Mutating a minibinder against a Cytophagales DUF2442 protein

The target is a DUF2442 domain-containing protein from Cytophagales.

Target sequence: MLLKSDDIKRIEIDFDSGMLPPPFSHVFKLKISFEKGFINTQFTVHYTDRDELTEDEIFSEGFTQDDDYSFIGEVPKVWEQPLISLYAQTKWSNKRELDENGGIKVFAKDTHGKISRSIPMNQEEWHMLAQEFIQAIYEINQKEAPLTIRYKSITKETVDEYALTVKFSVRKVIIEKNGEITEWNWDESRQLLSYIYLPDYDYEVASDSPPKKRGQYIDCGDGFWHKFGKGVNNLDESFDAVSKIQEGFENLNQK

Starting binder: MRRRLRFFLIFQATFLLQRFGGDLTEEEFRRYFARFSGFALTEDEEEFVRSFLERYQAFRRRR

Co-folded model of the target and the binder:
Amino acid sequence: MLLKSDDIKRIEIDFDSGMLPPPFSHVFKLKISFEKGFINTQFTVHYTDRDELTEDEIFSEGFTQDDDYSFIGEVPKVWEQPLISLYAQTKWSNKRELDENGGIKVFAKDTHGKISRSIPMNQEEWHMLAQEFIQAIYEINQKEAPLTIRYKSITKETVDEYALTVKFSVRKVIIEKNGEITEWNWDESRQLLSYIYLPDYDYEVASDSPPKKRGQYIDCGDGFWHKFGKGVNNLDESFDAVSKIQEGFENLNQK
Amino acid sequence: MRRRLRFFLIFQATFLLQRFGGDLTEEEFRRYFARFSGFALTEDEEEFVRSFLERYQAFRRRR
């Protein structure tokens, strides 16, 4: 049952990993209450079925006995509109339960006490928003740093340097170009960001030091500089992501 | 150097299996992972994703 989006007071996002084996299998619950100046948030992650494994089996996959996580705190109000807008745009399944493959279920409560429990058909959009909101939680709790991407273009005549910083904690994108700082629209930045992670980045020819020779280079947030034309390669021959990345940064100059 | 929490790697990998099924090749899985994750993977993260897929496929075969 669909609630009026303007009246929504609380959203809960429940995730079940489904047919995933331990030590990977997990559930999480994200409980979000919209207050006057902030969002009250509770987030829990619980890894499931690990009692089926020995301690050595868990450790061999790079896990620990302390992987479960919980957070209770405030998240900036700027995150409210994206959540409400997604709810309003969602088409809901008539199924009451997730199948064995798991997924996302959404609970909503309005200011009148009316509730809704439904499975969104647009699972991908809910997954992406949940991932971004959870990143905000980890940044607020200082478990994650903002994503920073650097691009450097060195010609005979000029050196242009860009830093793109995505601050999920406050839902802002900051561009620093040759020392000048501006804010970039969140939704517009998503397109450039979507291209940056499509190419194959060759670490055998990458450098951990800033480049000084002519060329175009990117640090995609991993701390290594990758040179265009050698270390950044398209994987999908039908789409030239490499050119789109370079054009995307060049277009930042023209604003 | 930034290291992404294993939770995000697992969450993203789980989403791909839910969307595309468990019959993806390693190359297809890695390619889709990059497209939907919005993050470039380090060598250690790529090995994690590969191990994840191998374990999942072995799990599916025993069920």
């Amino acid at each position: 049952m669909l609630l009026k989006s303007d009246d929504i007071k609380r959203i809960e996002i429940d995730f079940d990993s489904g047919m995933l084996p331990p030590p990977f299998s997990h559930v999480f619950k994200l409980k979000i209450s919209f207050e006057k100046g902030f969002i009250n948030t509770q987030f829990t992650v619980h890894y499931t079925d690990r009692d089926e494994l020995t301690e050595d089996e868990i450790f061999s996959e790079g896990f620990t006995q302390d992987d479960d996580y919980s957070f209770i705190g405030e998240v900036p109000k700027v995150w409210e509109q994206p959540l409400i807008s997604l709810y309003a745009q969602t088409k809901w399944s008539n199924k009451r339960e997730l199948d064995e493959n798991g997924g996302i279920k959404v609970f909503a409560k309005d200011t009148h006490g009316k509730i809704s429990r439904s499975i969104p058909m647009n699972q991908e959009e809910w997954h992406m928003l949940a991932q971004e909101f959870i990143q905000a939680i980890y940044e607020i709790n200082q478990k994650e740093a903002p994503l920073t991407i650097r691009y450097k273009s060195i010609t005979k005549e000029t050196v242009d340097e860009y830093a793109l910083t995505v601050k999920f904690s406050v839902r802002k994108v900051i561009i620093e170009k040759n020392g000048e700082i501006t804010e970039w629209n969140w939704d517009e930045s998503r397109q450039l960001l979507s291209y940056i992670y499509l190419p194959d980045y060759d670490y055998e020819v990458a450098s951990d030091s800033p480049p000084k020779k002519r060329g175009q280079y990117i640090d995609c947030g991993d701390g290594f500089w990758h040179k265009f034309g050698k270390g950044v390669n398209n994987l999908d021959e039908s789409f030239d992501a490499v050119s789109k990345i370079q054009e995307g940064f060049e277009n930042l100059n023209q604003k | 150097m930034r290291r992404r929490l294993r939770f995000f790697l697992i969450f993203q990998a789980t989403f791909l299996l839910q969307r595309f099924g468990g019959d993806l090749t390693e190359e297809e899985f890695r390619r889709y992972f990059a497209r939907f994750s919005g993050f470039a993977l380090t060598e250690d993260e790529e090995e994690f994703v590969r191990s994840f897929l191998e374990r999942y496929q072995a799990f599916r075969r025993r069920r």

All structures here are computed, and each effect comes from comparing predicted interfaces rather than from a measurement.

The first variant mutates the binder's Phe11 to Trp. Phe11 sits in the first helix, nestled among the target's Phe15, Phe28, His127, Ala130 and Gln131. Against the starting design, our initial reference, the predicted effect is strongly negative. No reliable binding pose emerges, perhaps because a pocket that fits a phenyl ring cannot take the larger indole.

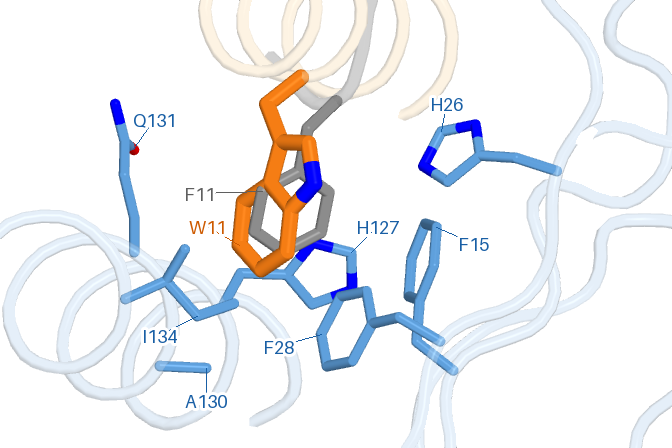
Phe11 to Trp near the target's Phe15, Phe28 and His127, with the old side chain in gray, the new one in orange and target residues in blue. The close-ups each come from a single predicted structure, whose polar contacts are dashed; the text goes by what most predictions agree on, which may be fewer bonds.

Next door, the binder's Ile10, which rests on the target's Phe24, His26 and Phe63, becomes Val. This variant is predicted to bind more tightly and becomes the reference. Valine keeps the same partners with one carbon fewer, while the binder's Arg6 shifts its hydrogen bond from the backbone of target Gly62 to that of Glu61. The smaller side chain may let the helix settle more comfortably, though the contacts offer no clear explanation.

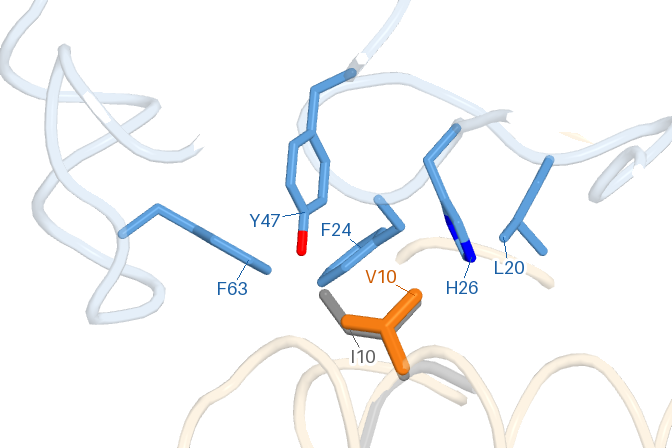
Ile10 to Val beside the target's Phe24, His26 and Phe63.

On this Val10 background, a variant combines Arg4 to Gln with Phe52 to Glu. Arg4, in the binder's opening loop, only grazes the target's Glu144, while Phe52, in the third helix, lies against target Leu20 and Phe24. The pair is predicted to be highly deleterious, and the binder has no dependable placement. A charge on that greasy patch is the likelier cause, but neither mutation is tested alone.

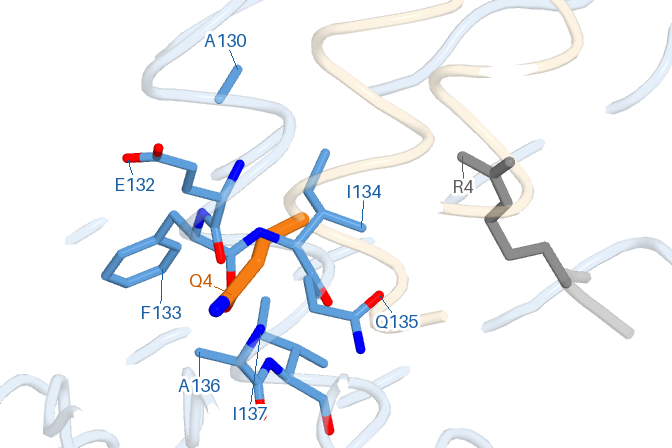
Arg4 to Gln, overlaid on the reference pose, near the target's Ile134 and Gln135.

Another pair is Leu5 to Arg and Phe48 to Leu. The binder's Leu5 touches target Tyr138 and Glu144, hydrogen bonding to the latter through its backbone, and Phe48 in the third helix meets target Phe24 and Phe63. Predicted binding is much weaker, with no trustworthy pose. Both mutations alter hydrophobic contacts, so either could be responsible.

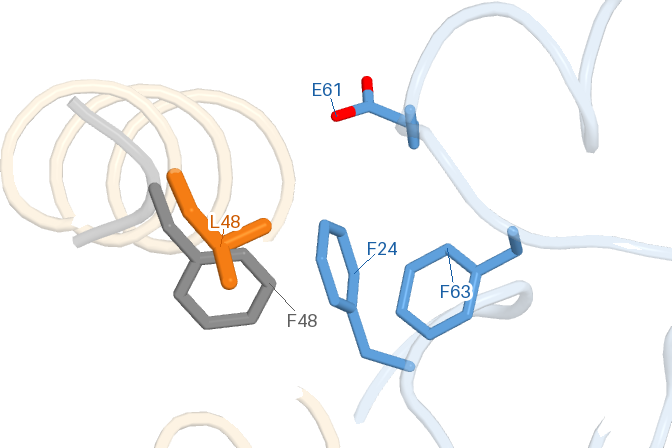
Phe48 to Leu beside the target's Phe24, Glu61 and Phe63.

Ser51 to Arg replaces a third-helix residue that hydrogen bonds to the target's Glu61. The predicted effect is neutral, and the reference stands. Arg51 forms a salt bridge with Glu61, but the binder's Arg6 loses its hold on target Glu61 and Gly62, so the gain and loss may cancel.

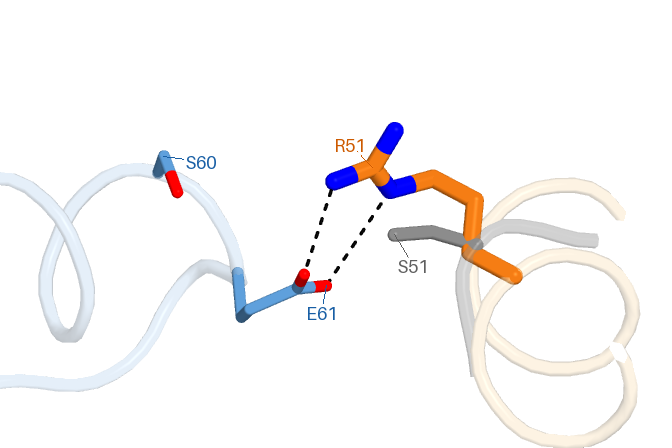
Ser51 to Arg near the target's Ser60 and Glu61.

Phe15 to Val comes together with Thr42 to Ser. The binder's Phe15, in the first helix, leans on target Glu124 and His127, and the loop residue Thr42 just brushes target Tyr203 and Asp222. Predicted binding is about unchanged, and neither mutation is kept. Val15 reaches only His127, and Ser42 stays marginal. The binder's Arg19 now lies against Glu124, possibly making up for the missing ring.

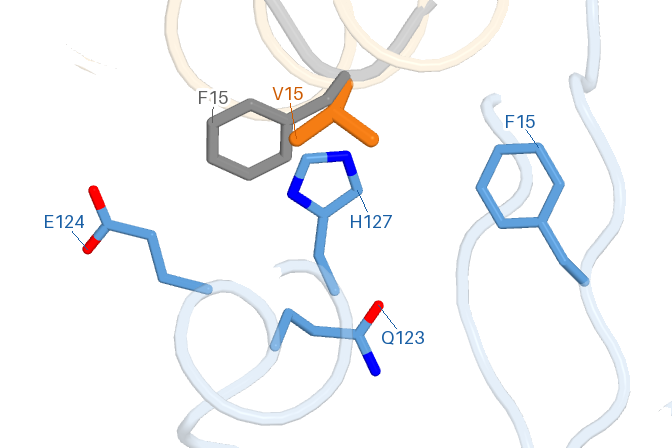
Phe15 to Val beside the target's Glu124 and His127.

Phe11 to Trp returns, this time with Val10 in place and the old ring contacting the target's Phe15, Phe28, His127 and Gln131. Again the predicted effect is strongly negative and the pose uncertain. Trimming the neighboring residue apparently makes no room for tryptophan.

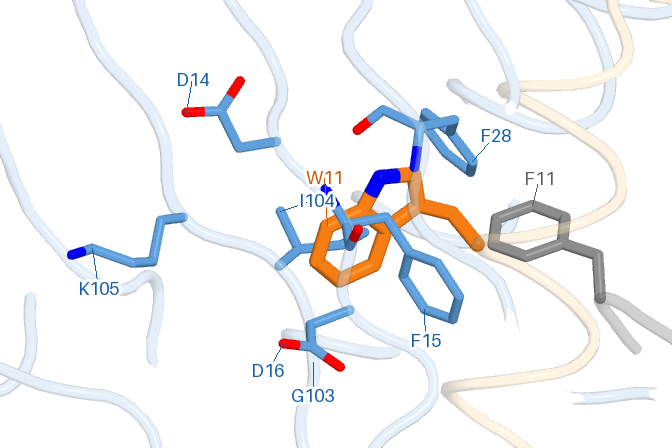
Phe11 to Trp, overlaid on the reference pose, near the target's Phe15 and Phe28.

The next variant mutates Leu17 to Phe and Arg35 to Asp. Leu17, in the binder's first helix, hardly reaches target Leu20, while Arg35, in the second, rests on target Tyr197 and makes a backbone hydrogen bond to it. Together they are predicted to be very deleterious, leaving no credible pose. Aspartate is short and a poor helix former, and added bulk at position 17 could disturb the fold, but the two effects cannot be separated.

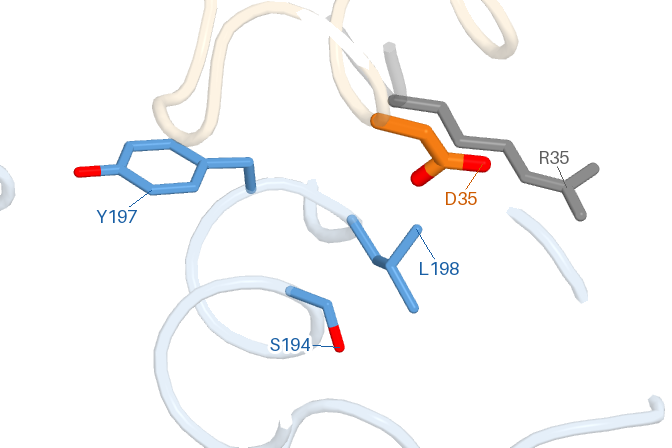
Arg35 to Asp near the target's Tyr197 and Leu198.

In the binder's third helix, Arg55 goes to Tyr and Phe59 to Ala. Arg55 lies on target Phe24 and forms a salt bridge with Glu61, and Phe59 covers target Met19, Leu20 and Pro21. The variant is predicted to bind far more weakly. Tyr55 contacts Pro21, Pro23 and Phe24 but cannot supply the salt bridge, and Ala59 retains only Pro21. The binder's Arg63 also lets go of target Met19 and Glu100. Lost charge pairing and lost hydrophobic cover could both contribute.

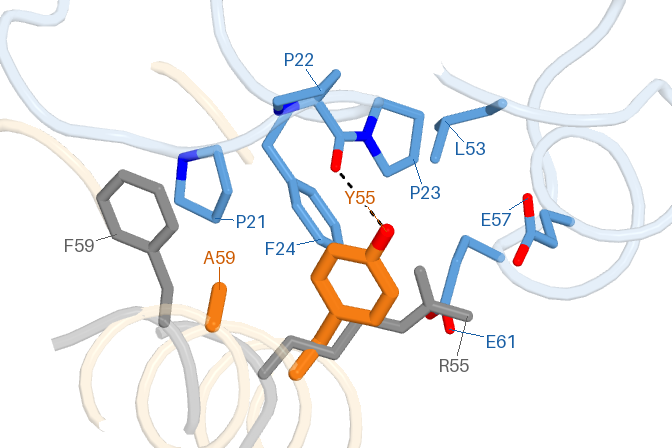
Arg55 to Tyr and Phe59 to Ala near the target's Pro21, Pro23, Phe24 and Glu61.

Ser37 to His is paired with Phe52 to Tyr. Ser37, in a binder loop, skims the target's Gln131, and Phe52 sits on target Leu20 and Phe24. The predicted effect is sharply negative, with no well-defined pose. Even a hydroxyl may be unwelcome on this nonpolar patch, although the bulkier histidine could equally be at fault.

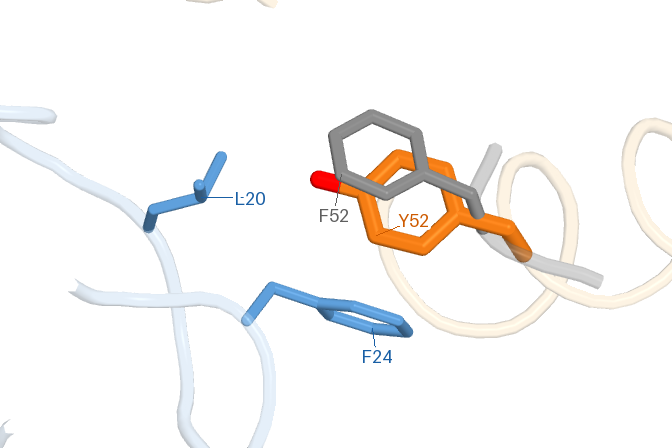
Phe52 to Tyr, overlaid on the reference pose, beside the target's Leu20 and Phe24.

Now Phe48 to Leu is tried alone, replacing the ring that contacts the target's Phe24 and Phe63. It is predicted to be highly deleterious, and the binder cannot be placed reliably. This mutation is thus enough to account for the earlier result with Leu5 to Arg, leaving the effect of that arginine unknown.

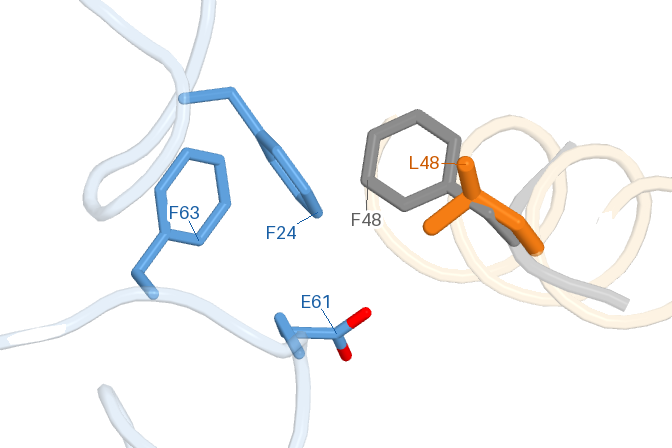
Phe48 to Leu, overlaid on the reference pose, near the target's Phe24 and Phe63.

Phe48 to Met offers the same two target rings a longer, flexible side chain. Predicted binding is again much weaker. Methionine keeps Phe24 but misses Phe63. Together with the leucine result, this suggests that hydrophobicity is not enough here, and that a broad, flat ring is needed to span both partners.

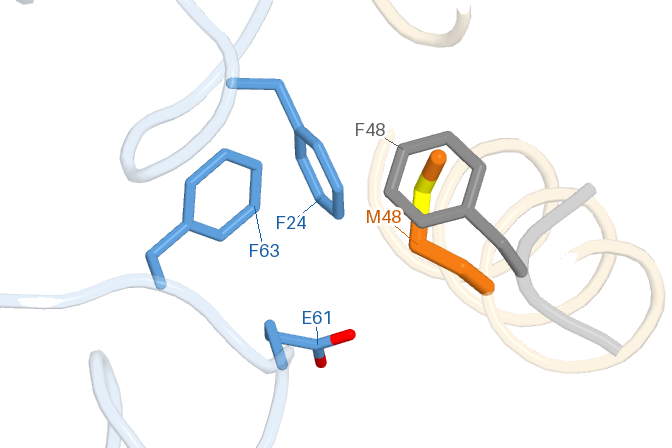
Phe48 to Met beside the target's Phe24 and Phe63.

Back in the first helix, Phe8 becomes Leu. The old ring touches the target's Gln131, Ile134, Gln135, Tyr138 and Glu144. The mutation is predicted to be neutral and is not carried forward. Leucine keeps only Tyr138 and Glu144, but the binder's Phe7 picks up target His26 and Tyr138, which may compensate. A long list of contacts need not make a residue essential.

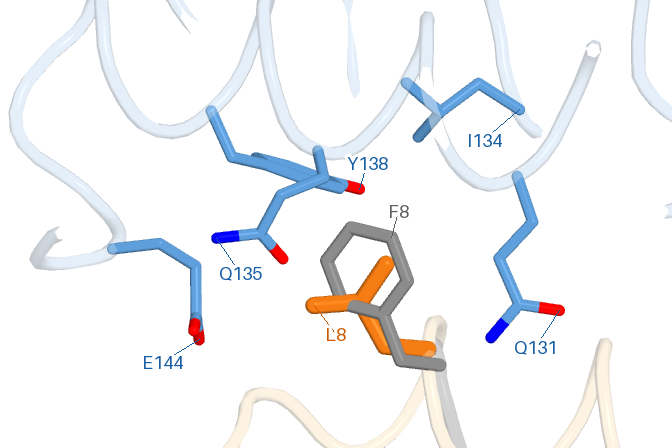
Phe8 to Leu near the target's Ile134, Gln135, Tyr138 and Glu144.

Ala34 to Pro alters a second-helix residue with only a glancing contact to the target's Tyr197. The predicted effect is negative. That contact stays marginal, and the binder's Arg4 even gains polar interactions with target Gln135 and Glu144, so the contacts do not explain the drop. Proline lacks a backbone NH and may strain the helix.

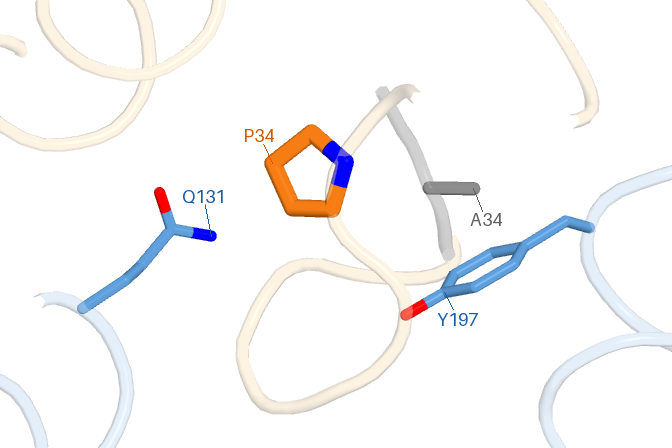
Ala34 to Pro, with the old binder overlaid on the new pose, near the target's Gln131 and Tyr197.

Phe59 to Ile swaps the ring lying over the target's Met19, Leu20 and Pro21 for a branched chain. This variant is predicted to bind more weakly. Like alanine before it, isoleucine reaches only Pro21, and the binder's Arg63 again loses target Met19 and Glu100. The ring's breadth probably helps hold this end of the helix against the target loop.

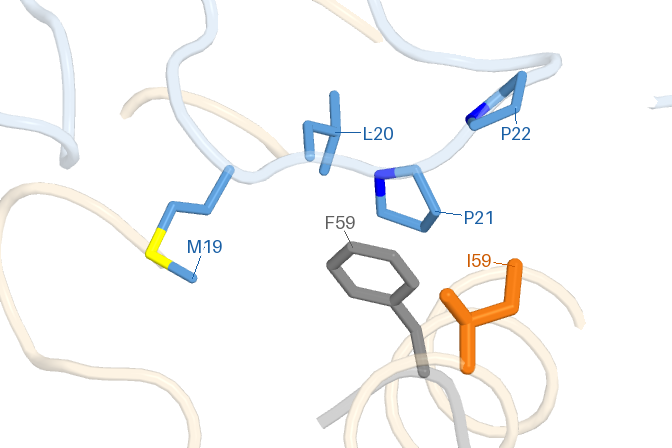
Phe59 to Ile beside the target's Met19, Leu20 and Pro21.

Two binder loop positions change together, Leu5 to Pro and Ala40 to Val. Leu5 contacts target Tyr138 and Glu144, with a backbone hydrogen bond to the latter, while Ala40 touches only target Tyr201. The combination is predicted to be beneficial and becomes the new reference. Pro5 keeps Tyr138 but gives up Glu144, and Val40 reaches target Ile196, Tyr197, Tyr201 and Cys220. Valine plausibly fills this hydrophobic hollow better, and proline may stiffen its loop, but neither can be credited alone.

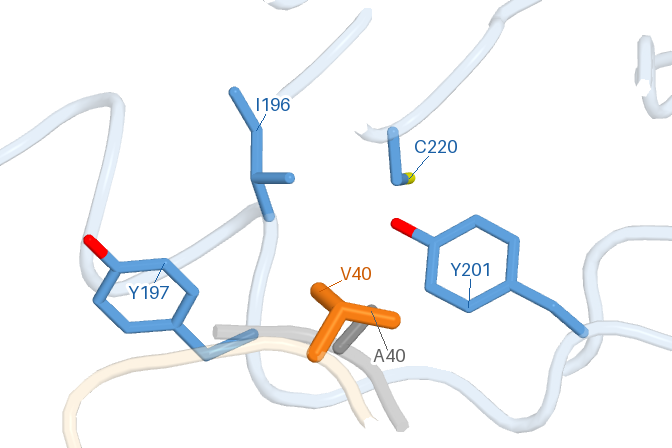
Ala40 to Val among the target's Ile196, Tyr197, Tyr201 and Cys220.

From there, Arg6 goes to Leu and Gln12 to Ala, both in the first helix. Arg6 lies against the target's Gly62 and Phe63, and Gln12 is in faint contact with target His127 and Gln131. The predicted effect is negative. Both replacements keep the same partners, so local contacts explain little, though the binder's Phe11 loses a backbone hydrogen bond to His127. Arginine's charge may suit the nearby target Glu61, but the pair leaves that unresolved.

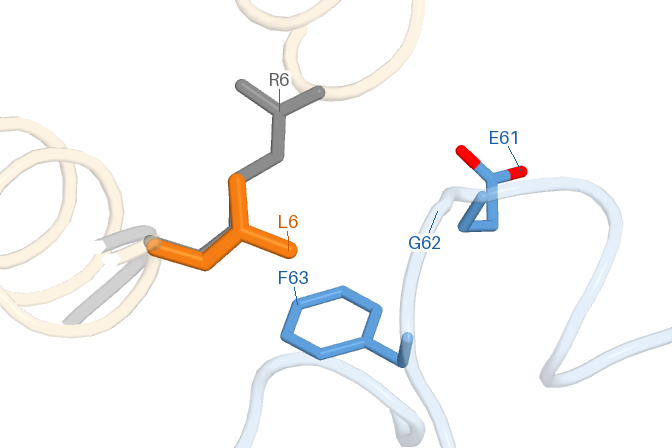
Arg6 to Leu near the target's Glu61, Gly62 and Phe63.

The best design overall carries Leu5 to Pro, Ile10 to Val and Ala40 to Val. It has a confidently modelled interface and is predicted to bind much more tightly than the starting binder.

Final binder: MRRRPRFFLVFQATFLLQRFGGDLTEEEFRRYFARFSGFVLTEDEEEFVRSFLERYQAFRRRR

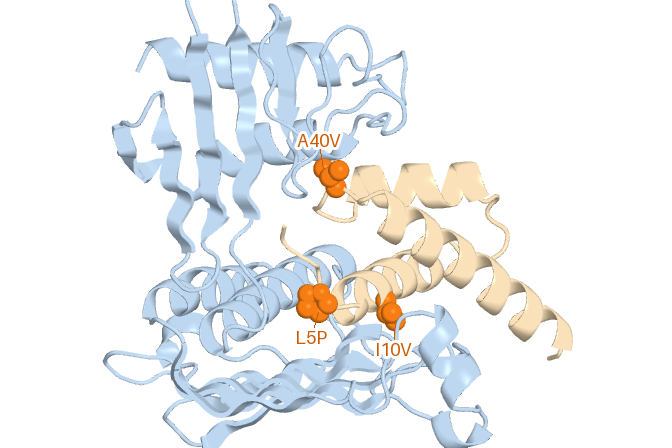
The final complex, with the target in pale blue, the binder in pale orange and side chains that differ from the start as orange spheres.

For this target, the predictions favor a well-fitted hydrophobic face. The binder's first helix supplies Phe11 for the pocket by target Phe15, Phe28 and His127, a compact Val10 beside it, and Phe7, never mutated here, against target Phe28, Phe43, Val45 and Ile134. The third helix does best with phenylalanine at position 48, spanning target Phe24 and Phe63, and at 59, over target Leu20 and Pro21. Evidence from paired mutations also supports keeping Phe52 nonpolar, retaining Arg55 opposite target Glu61, and combining Pro5 with a Val40 that fills the hollow by target Tyr197 and Tyr201.

Binder positions 8, 15, 42 and 51 look more forgiving, at least for the substitutions tried. The predictions argue against enlarging Phe11, trading the ring at 48 or 59 for an aliphatic chain, and putting proline at position 34 in the second helix.